A binder for this site on the DUF7683 domain-containing protein from Cyanobacteriota faces a mixed surface of strands and loops, where acidic side chains lie among aromatic rings and a few basic groups. It has to cover the nonpolar parts without stripping water from charges that it cannot pair. Every structure and every statement about binding here comes from computational prediction, with nothing measured.

Target sequence: MITHQPLVQRVIRWYDKYGDDFIGEKVLEDVNLSHLQSLFKVESINPMYDCYLIECTEQKKYLENTFSLEIYTDLYDYFIECDAI

Starting design: MSKEDRRLFAIILRKFTGMARQLELIIAEAGDDVKEELEAFNKEIKANAEKLKVALEEDIELDVDAVKEEFKKSKEIMREIYAYLRNN

The design is an 88-residue minibinder that meets the target mainly through helices 1 and 3. Each mutant is made from the running best, initially this starting design, and compared with it. Changes always refer to binder residues.

## Mutant 1: K53E/L85N

K53, in binder helix 2, only grazes target D20, and L85, in helix 3, has no lasting contact with the target. Predicted binding is about the same after both changes, so the starting design stays. Neither new residue engages the target, which suggests that these peripheral positions tolerate both a charge reversal and a more polar side chain.

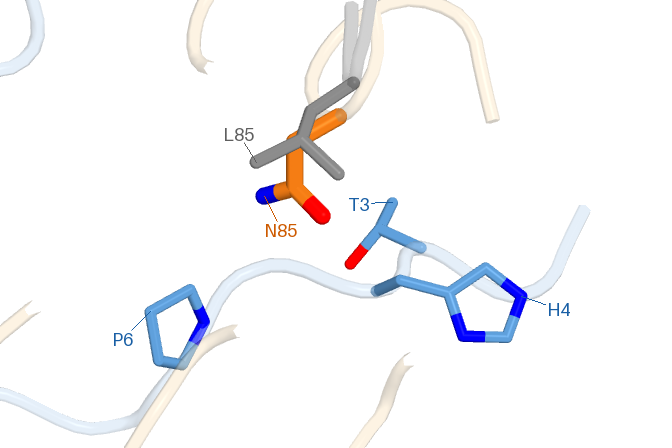
L85N near target T3, H4 and P6, with the old side chain in gray, the new one in orange and target residues in blue. The close-ups each come from a single predicted structure, whose polar contacts are dashed; the description keeps to bonds found in a majority of the models.

## Mutant 2: R14N/R21Q

Both arginines sit in helix 1. R14 lies against target Y15 and F79 and hydrogen-bonds to the backbone of target G19, while R21 forms a salt bridge with target E81, close to the like charge of target R13. The pair of changes is predicted to diminish binding greatly and is dropped. The mutant has no reliable docked position from which to read contacts. Trading long cations for shorter, neutral amides probably costs both reach and attraction to the acidic surface, though this mutant cannot apportion the loss.

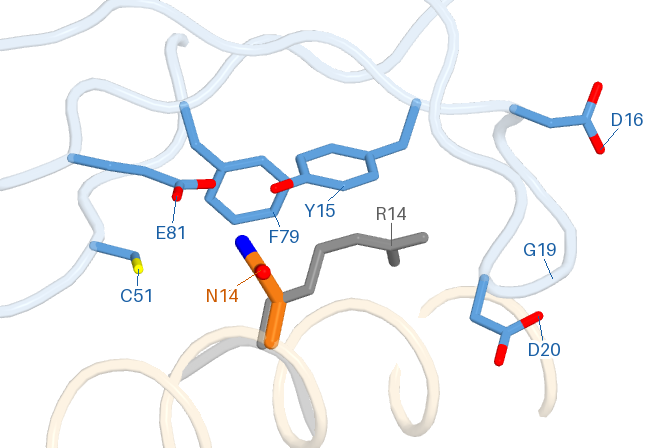
R14N, laid onto the earlier design's pose, with target Y15, G19, D20 and F79.

## Mutant 3: R7S

In helix 1, R7 rests on target K17 and Y18 and pairs with target D77, despite the nearby positive charge of that lysine. Serine is computed to be unfavorable, and R7 stays. The binder's placement becomes uncertain. A plausible reason is that serine is too small to cover the tyrosine and reach the aspartate.

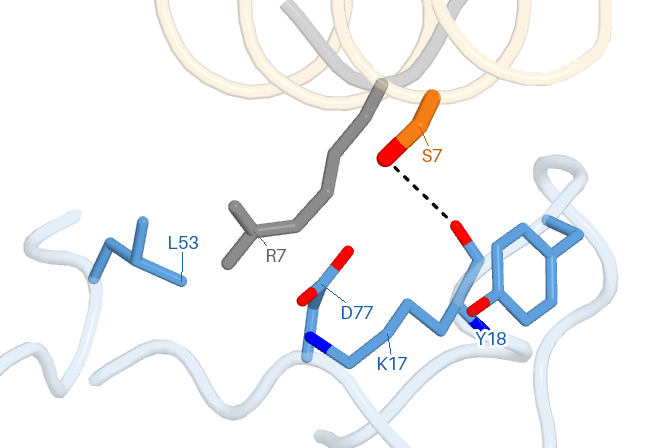
R7S with target K17, Y18, L53 and D77.

## Mutant 4: L25N/K53P

L25, in helix 1, contacts target P6, and K53 skims target D20 from helix 2. This mutant is inferior by the score and is set aside. No dependable binding mode emerges. Asparagine is a poor nonpolar partner for a proline ring, and a new proline may disrupt helix 2, so either change could be responsible.

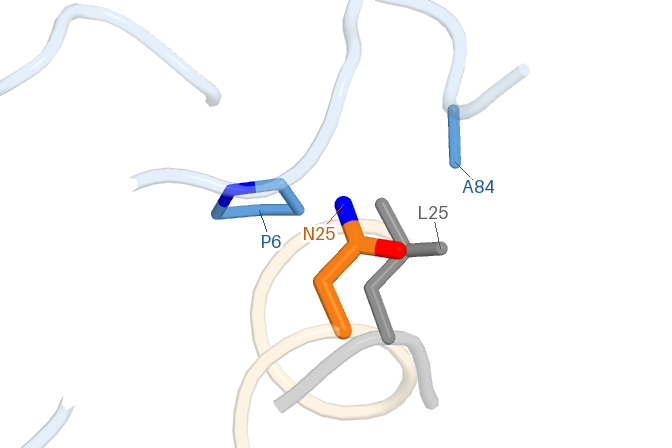
L25N with target P6 and A84.

## Mutant 5: R86S/N88F

R86, late in helix 3, leans on target I45, and the terminal N88 just brushes target M1. Affinity is expected to stay much as it is, and neither change is kept. S86 still touches target I45, while F88 remains only marginally in contact with target M1. The arginine's charge seems dispensable here, and the added ring finds little to cover.

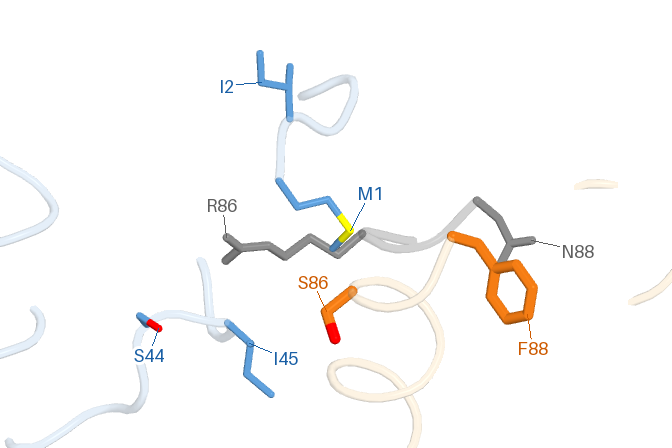
R86S/N88F with target M1, I2, S44 and I45.

## Mutant 6: R14I

This single change replaces the helix 1 arginine that spans target Y15, F79 and the G19 backbone. It is expected to reduce affinity sharply, so R14 remains. The complex can no longer be modelled with confidence, and this time the loss belongs to position 14 alone. Arginine can lay its chain and flat guanidinium against aromatic rings while donating a hydrogen bond, a combination that the short, branched isoleucine presumably cannot replace.

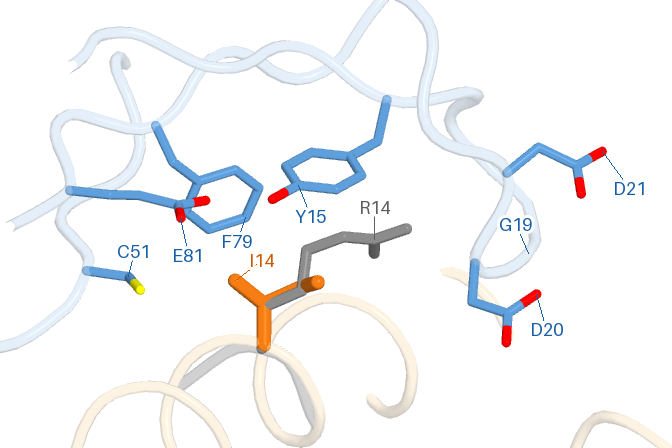
R14I, laid onto the earlier design's pose, with target Y15, G19, D20 and F79.

## Mutant 7: K3L

K3, at the start of helix 1, sits against target Y18. The score hardly separates leucine from lysine, and the running best is unchanged. L3 touches the same ring, and binder Q22 picks up contact with target D50. The lysine probably contributes through its hydrocarbon chain, for which leucine can stand in.

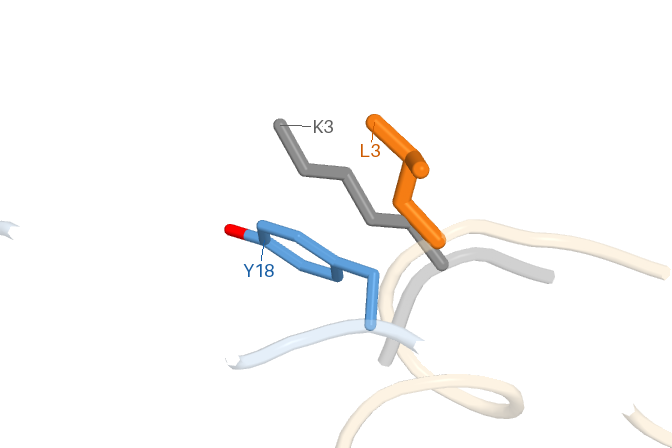
K3L beside target Y18.

## Mutant 8: K15H/R21K

In helix 1, K15 bridges to target D50 and hydrogen-bonds to the backbone of target C51, while R21 pairs with target E81. Together the changes are computed to be roughly neutral and are not adopted. H15 keeps the backbone bond and rests against target C51, but gives up the salt bridge. K21, still near target R13, pairs with target D83 instead. With neighboring carboxylates available, a cation at position 21 apparently has a choice of partners.

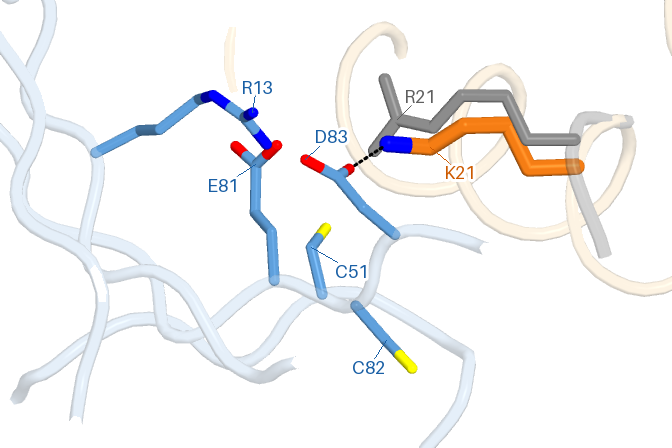
R21K with target R13, E81, C82 and D83.

## Mutant 9: R14M/R86K

The changes fall on R14, over target Y15 and F79 in helix 1, and on R86, against target I45 in helix 3. The mutant is far inferior by the score and is discarded. It yields no trustworthy pose. Position 14 is the likelier cause, since R14I alone does similar predicted harm and position 86 accepted serine. Methionine is long and flexible, but lacks arginine's charge and hydrogen-bond donors.

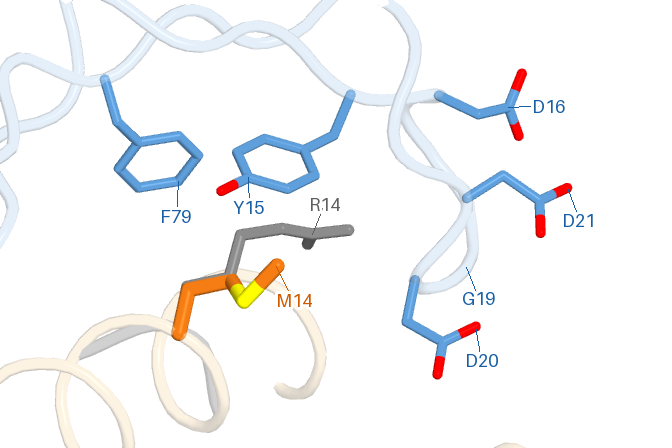
R14M, laid onto the earlier design's pose, with target Y15, D16, G19 and F79.

## Mutant 10: R21K/M78L

R21 lies between its partner, target E81, and the repelling target R13, while M78 in helix 3 makes no persistent target contact. The combination is predicted to boost binding and becomes the running best.

In this model K21 stays near target R13 without a salt bridge, and L78 only just reaches target D50. Binder Q22 now contacts target D50 and binder R79 settles against target E43, while the K15 backbone bond and the L25 contact with target P6 disappear. These mixed shifts do not clearly explain the gain, and neither change is tested alone.

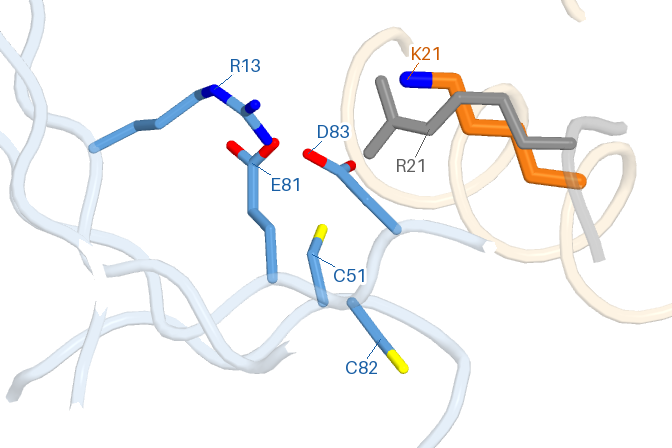
R21K with target R13, C51, E81 and D83.

## Mutant 11: M19R/Y82L

M19, in helix 1, lightly touches target D50, whereas Y82, in helix 3, spreads across the target loop at I45, N46 and P47. Replacing both is computed to be strongly unfavorable, and neither change goes forward.

R19 gains a salt bridge and a backbone hydrogen bond with target D50. However, L82 retains only target N46, and binder R79 loses its hold on target E43. Removing the broad ring may loosen helix 3, although the arginine could also contribute. A new salt bridge does not guarantee a better predicted interface.

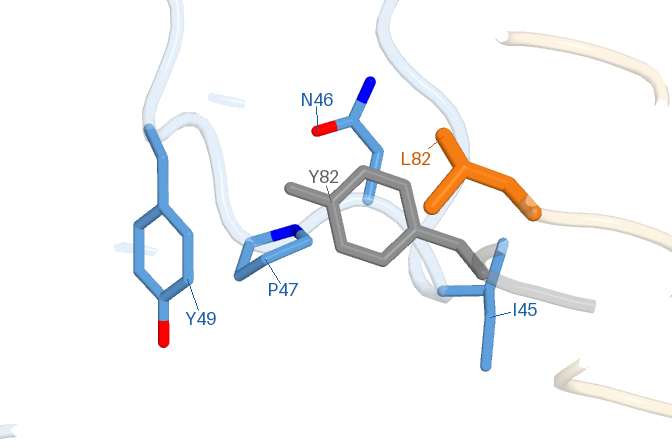
Y82L with target I45, N46, P47 and Y49.

## Mutant 12: T17R

Binder T17, in helix 1, has no regular partner on the target. Arginine here is expected to enhance affinity, and the mutant becomes the running best. R17 forms a salt bridge with target D20. Nearby, binder L13 comes against that aspartate and R14 gains hydrogen bonds to the backbone of target D16 and G19, though binder Y82 lets go of target N46. The longer, positive side chain probably secures this acidic loop and helps seat R14.

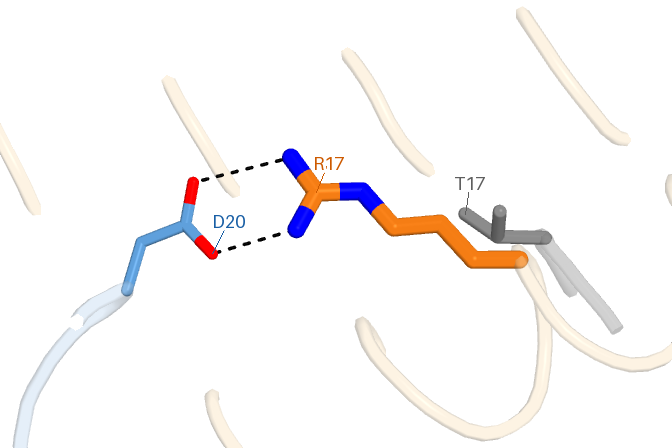
T17R beside target D20.

## Mutant 13: R7I/R17K

Within helix 1, R7 covers target K17 and Y18 and bridges to target D77, and binder R17 pairs with target D20. The prediction is for greatly diminished binding, so both arginines stay. The binder no longer docks convincingly. Isoleucine offers the target's D77 no polar partner, which fits the earlier loss with serine, but the lysine's share of the damage is unknown.

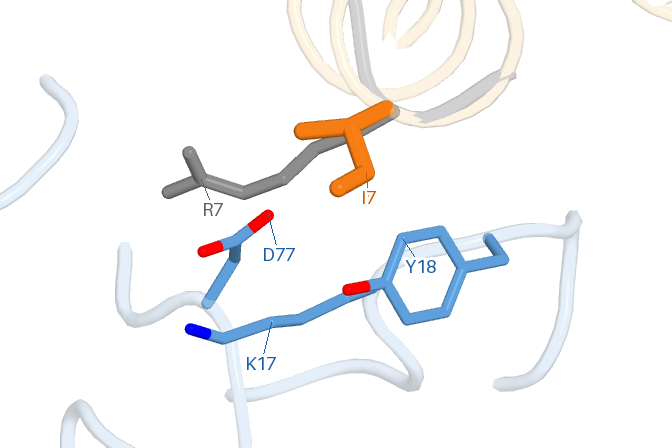
R7I, laid onto the earlier design's pose, with target K17, Y18 and D77.

## Mutant 14: K15H

In the running best, K15 of helix 1 rests against target C51. Histidine, now tried alone, is computed to be unfavorable and is not retained. H15 keeps that contact, but binder R14 and K21 lose their bonds to the backbone of target D16 and C82, respectively. Binder E29 also leaves target H4, and binder E57 approaches the like charge of target D20. The cost may come from a shift across the interface. It seems to depend on context, since K15H was tolerated alongside R21K in the starting design.

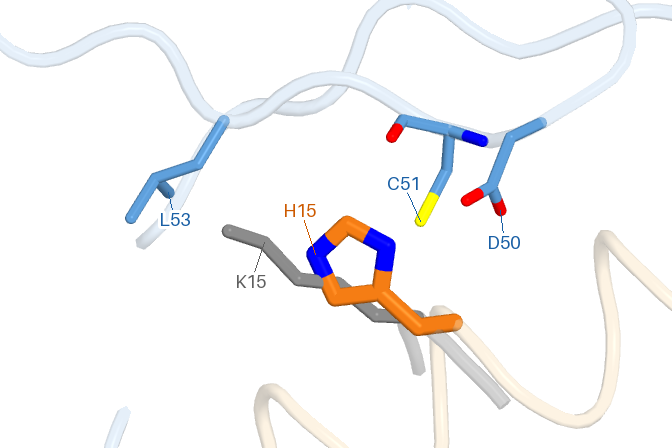
K15H with target D50, C51 and L53.

## Mutant 15: I11K

I11 projects from helix 1 onto the hydrophobic pair of target L53 and F79. Lysine is expected to reduce affinity, and I11 is kept. K11 makes only glancing contact with target L53 and D77. Binder A10 and R14 gain contacts along target Y18 to D20, but the R14 bond to target D16 is lost, as are the binder's contacts with target C51 and H4. The likely problem is exchanging good nonpolar packing for a charge that finds no firm partner.

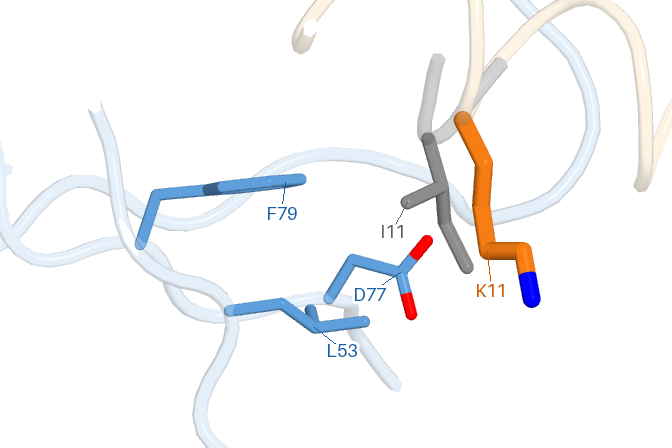
I11K with target L53, D77 and F79.

## Mutant 16: Q22A

Q22, in helix 1, lies against target Y49 and D50. Shortening it to alanine is predicted to boost binding substantially, making this the new running best.

A22 still touches both residues. Binder I26 now reaches target Y49, and K75 in helix 3 gains a salt bridge with target D50 and a hydrogen bond to target Y52. The L13 contact with target D20 and the K21 bond to target C82 are lost. Glutamine was probably holding the surfaces apart, and a small, helix-favoring residue lets its neighbors close around this loop.

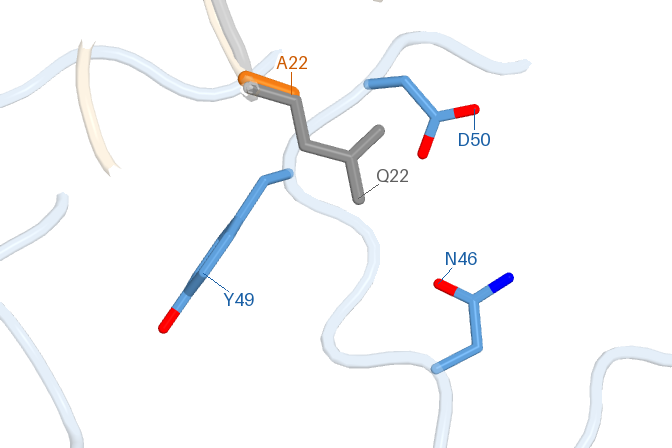
Q22A with target N46, Y49 and D50.

## Mutant 17: R7H/K51I

R7 in helix 1 contacts target K17, Y18 and D77, while K51 in helix 2 has no stable target contact. Computed binding barely moves, and the running best stands. H7 still rests on target K17 and Y18 and hydrogen-bonds to target D77, without the clash of like charges. I51 stays out of the interface. Histidine seems to supply bulk and a polar group together, which neither serine nor isoleucine does.

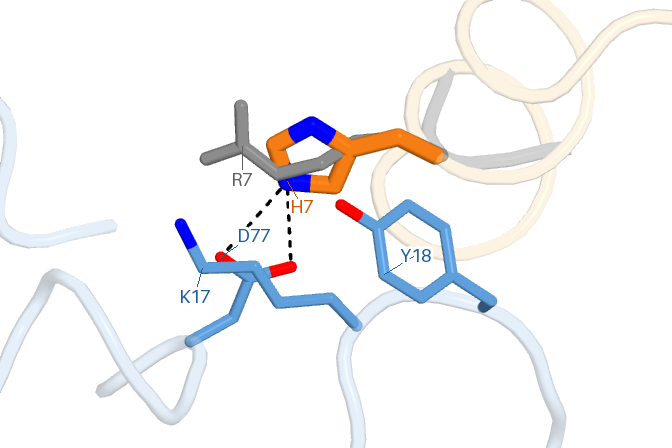
R7H with target K17, Y18 and D77.

## Mutant 18: K15F/R17T

Both positions are in helix 1, where K15 touches target C51 and R17 bridges to target D20. The mutant comes out about level by the score, so neither change is carried forward. F15 extends across target C51, L53 and F79, while T17 loses the salt bridge and binder R14 loses its bond to target G19. Since T17R helped earlier, better hydrophobic packing may be offsetting its removal, but K15F is not tested alone.

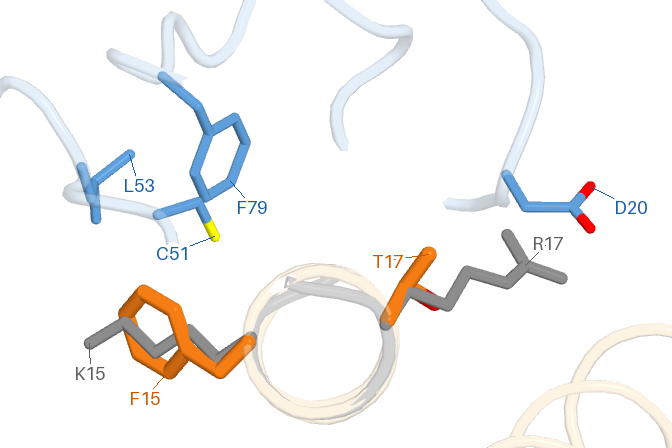
K15F/R17T with target D20, C51, L53 and F79.

## The resulting design and what the target wants

The best design overall is mutant 16, which carries T17R/R21K/Q22A/M78L. It is far superior to the start by the score, and its interface is predicted with confidence.

Final design: MSKEDRRLFAIILRKFRGMAKALELIIAEAGDDVKEELEAFNKEIKANAEKLKVALEEDIELDVDAVKEEFKKSKEILREIYAYLRNN

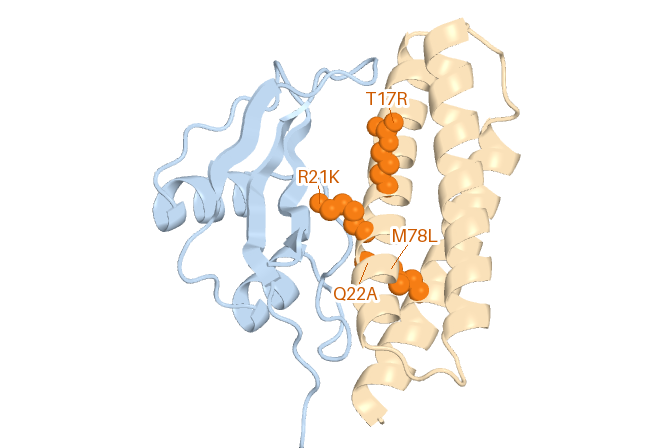
The whole final complex, with the target in pale blue, the binder in pale orange and the side chains that differ from the start as orange spheres.

The predictions favor a helix 1 that combines ring packing with well-placed polar groups. Binder position 14 wants arginine, lying on target Y15 and F79 and bonding to the G19 backbone, and every mutant lacking it fares far worse. Position 7 wants a sizeable hydrogen-bond donor, arginine or histidine, that covers target Y18 and reaches D77. Position 11 should stay hydrophobic against target L53. Arginine at 17 is favored for pairing with target D20, and a cation suits 21, where the final lysine bridges to target E81 and D83.

Position 22 is best kept small. With alanine there, binder I26 meets target Y49, and L25 lies across target P6, V8, Y49 and A84. From helix 3, K75 engages target D50 and Y52, R79 pairs with target E43, and Y82 covers target N46, P47 and Y49 while hydrogen-bonding to D50. The evidence for keeping L25 and Y82 comes from paired changes and is less certain. Phenylalanine at 15 is a reasonable but unconfirmed option, and positions 3, 51, 85, 86 and 88 look permissive.

The modelled results argue against replacing R14, against a tiny or purely nonpolar residue at 7, against charge at 11, and against glutamine's bulk at 22. They also counsel caution with histidine at 15 and with proline inside a helix.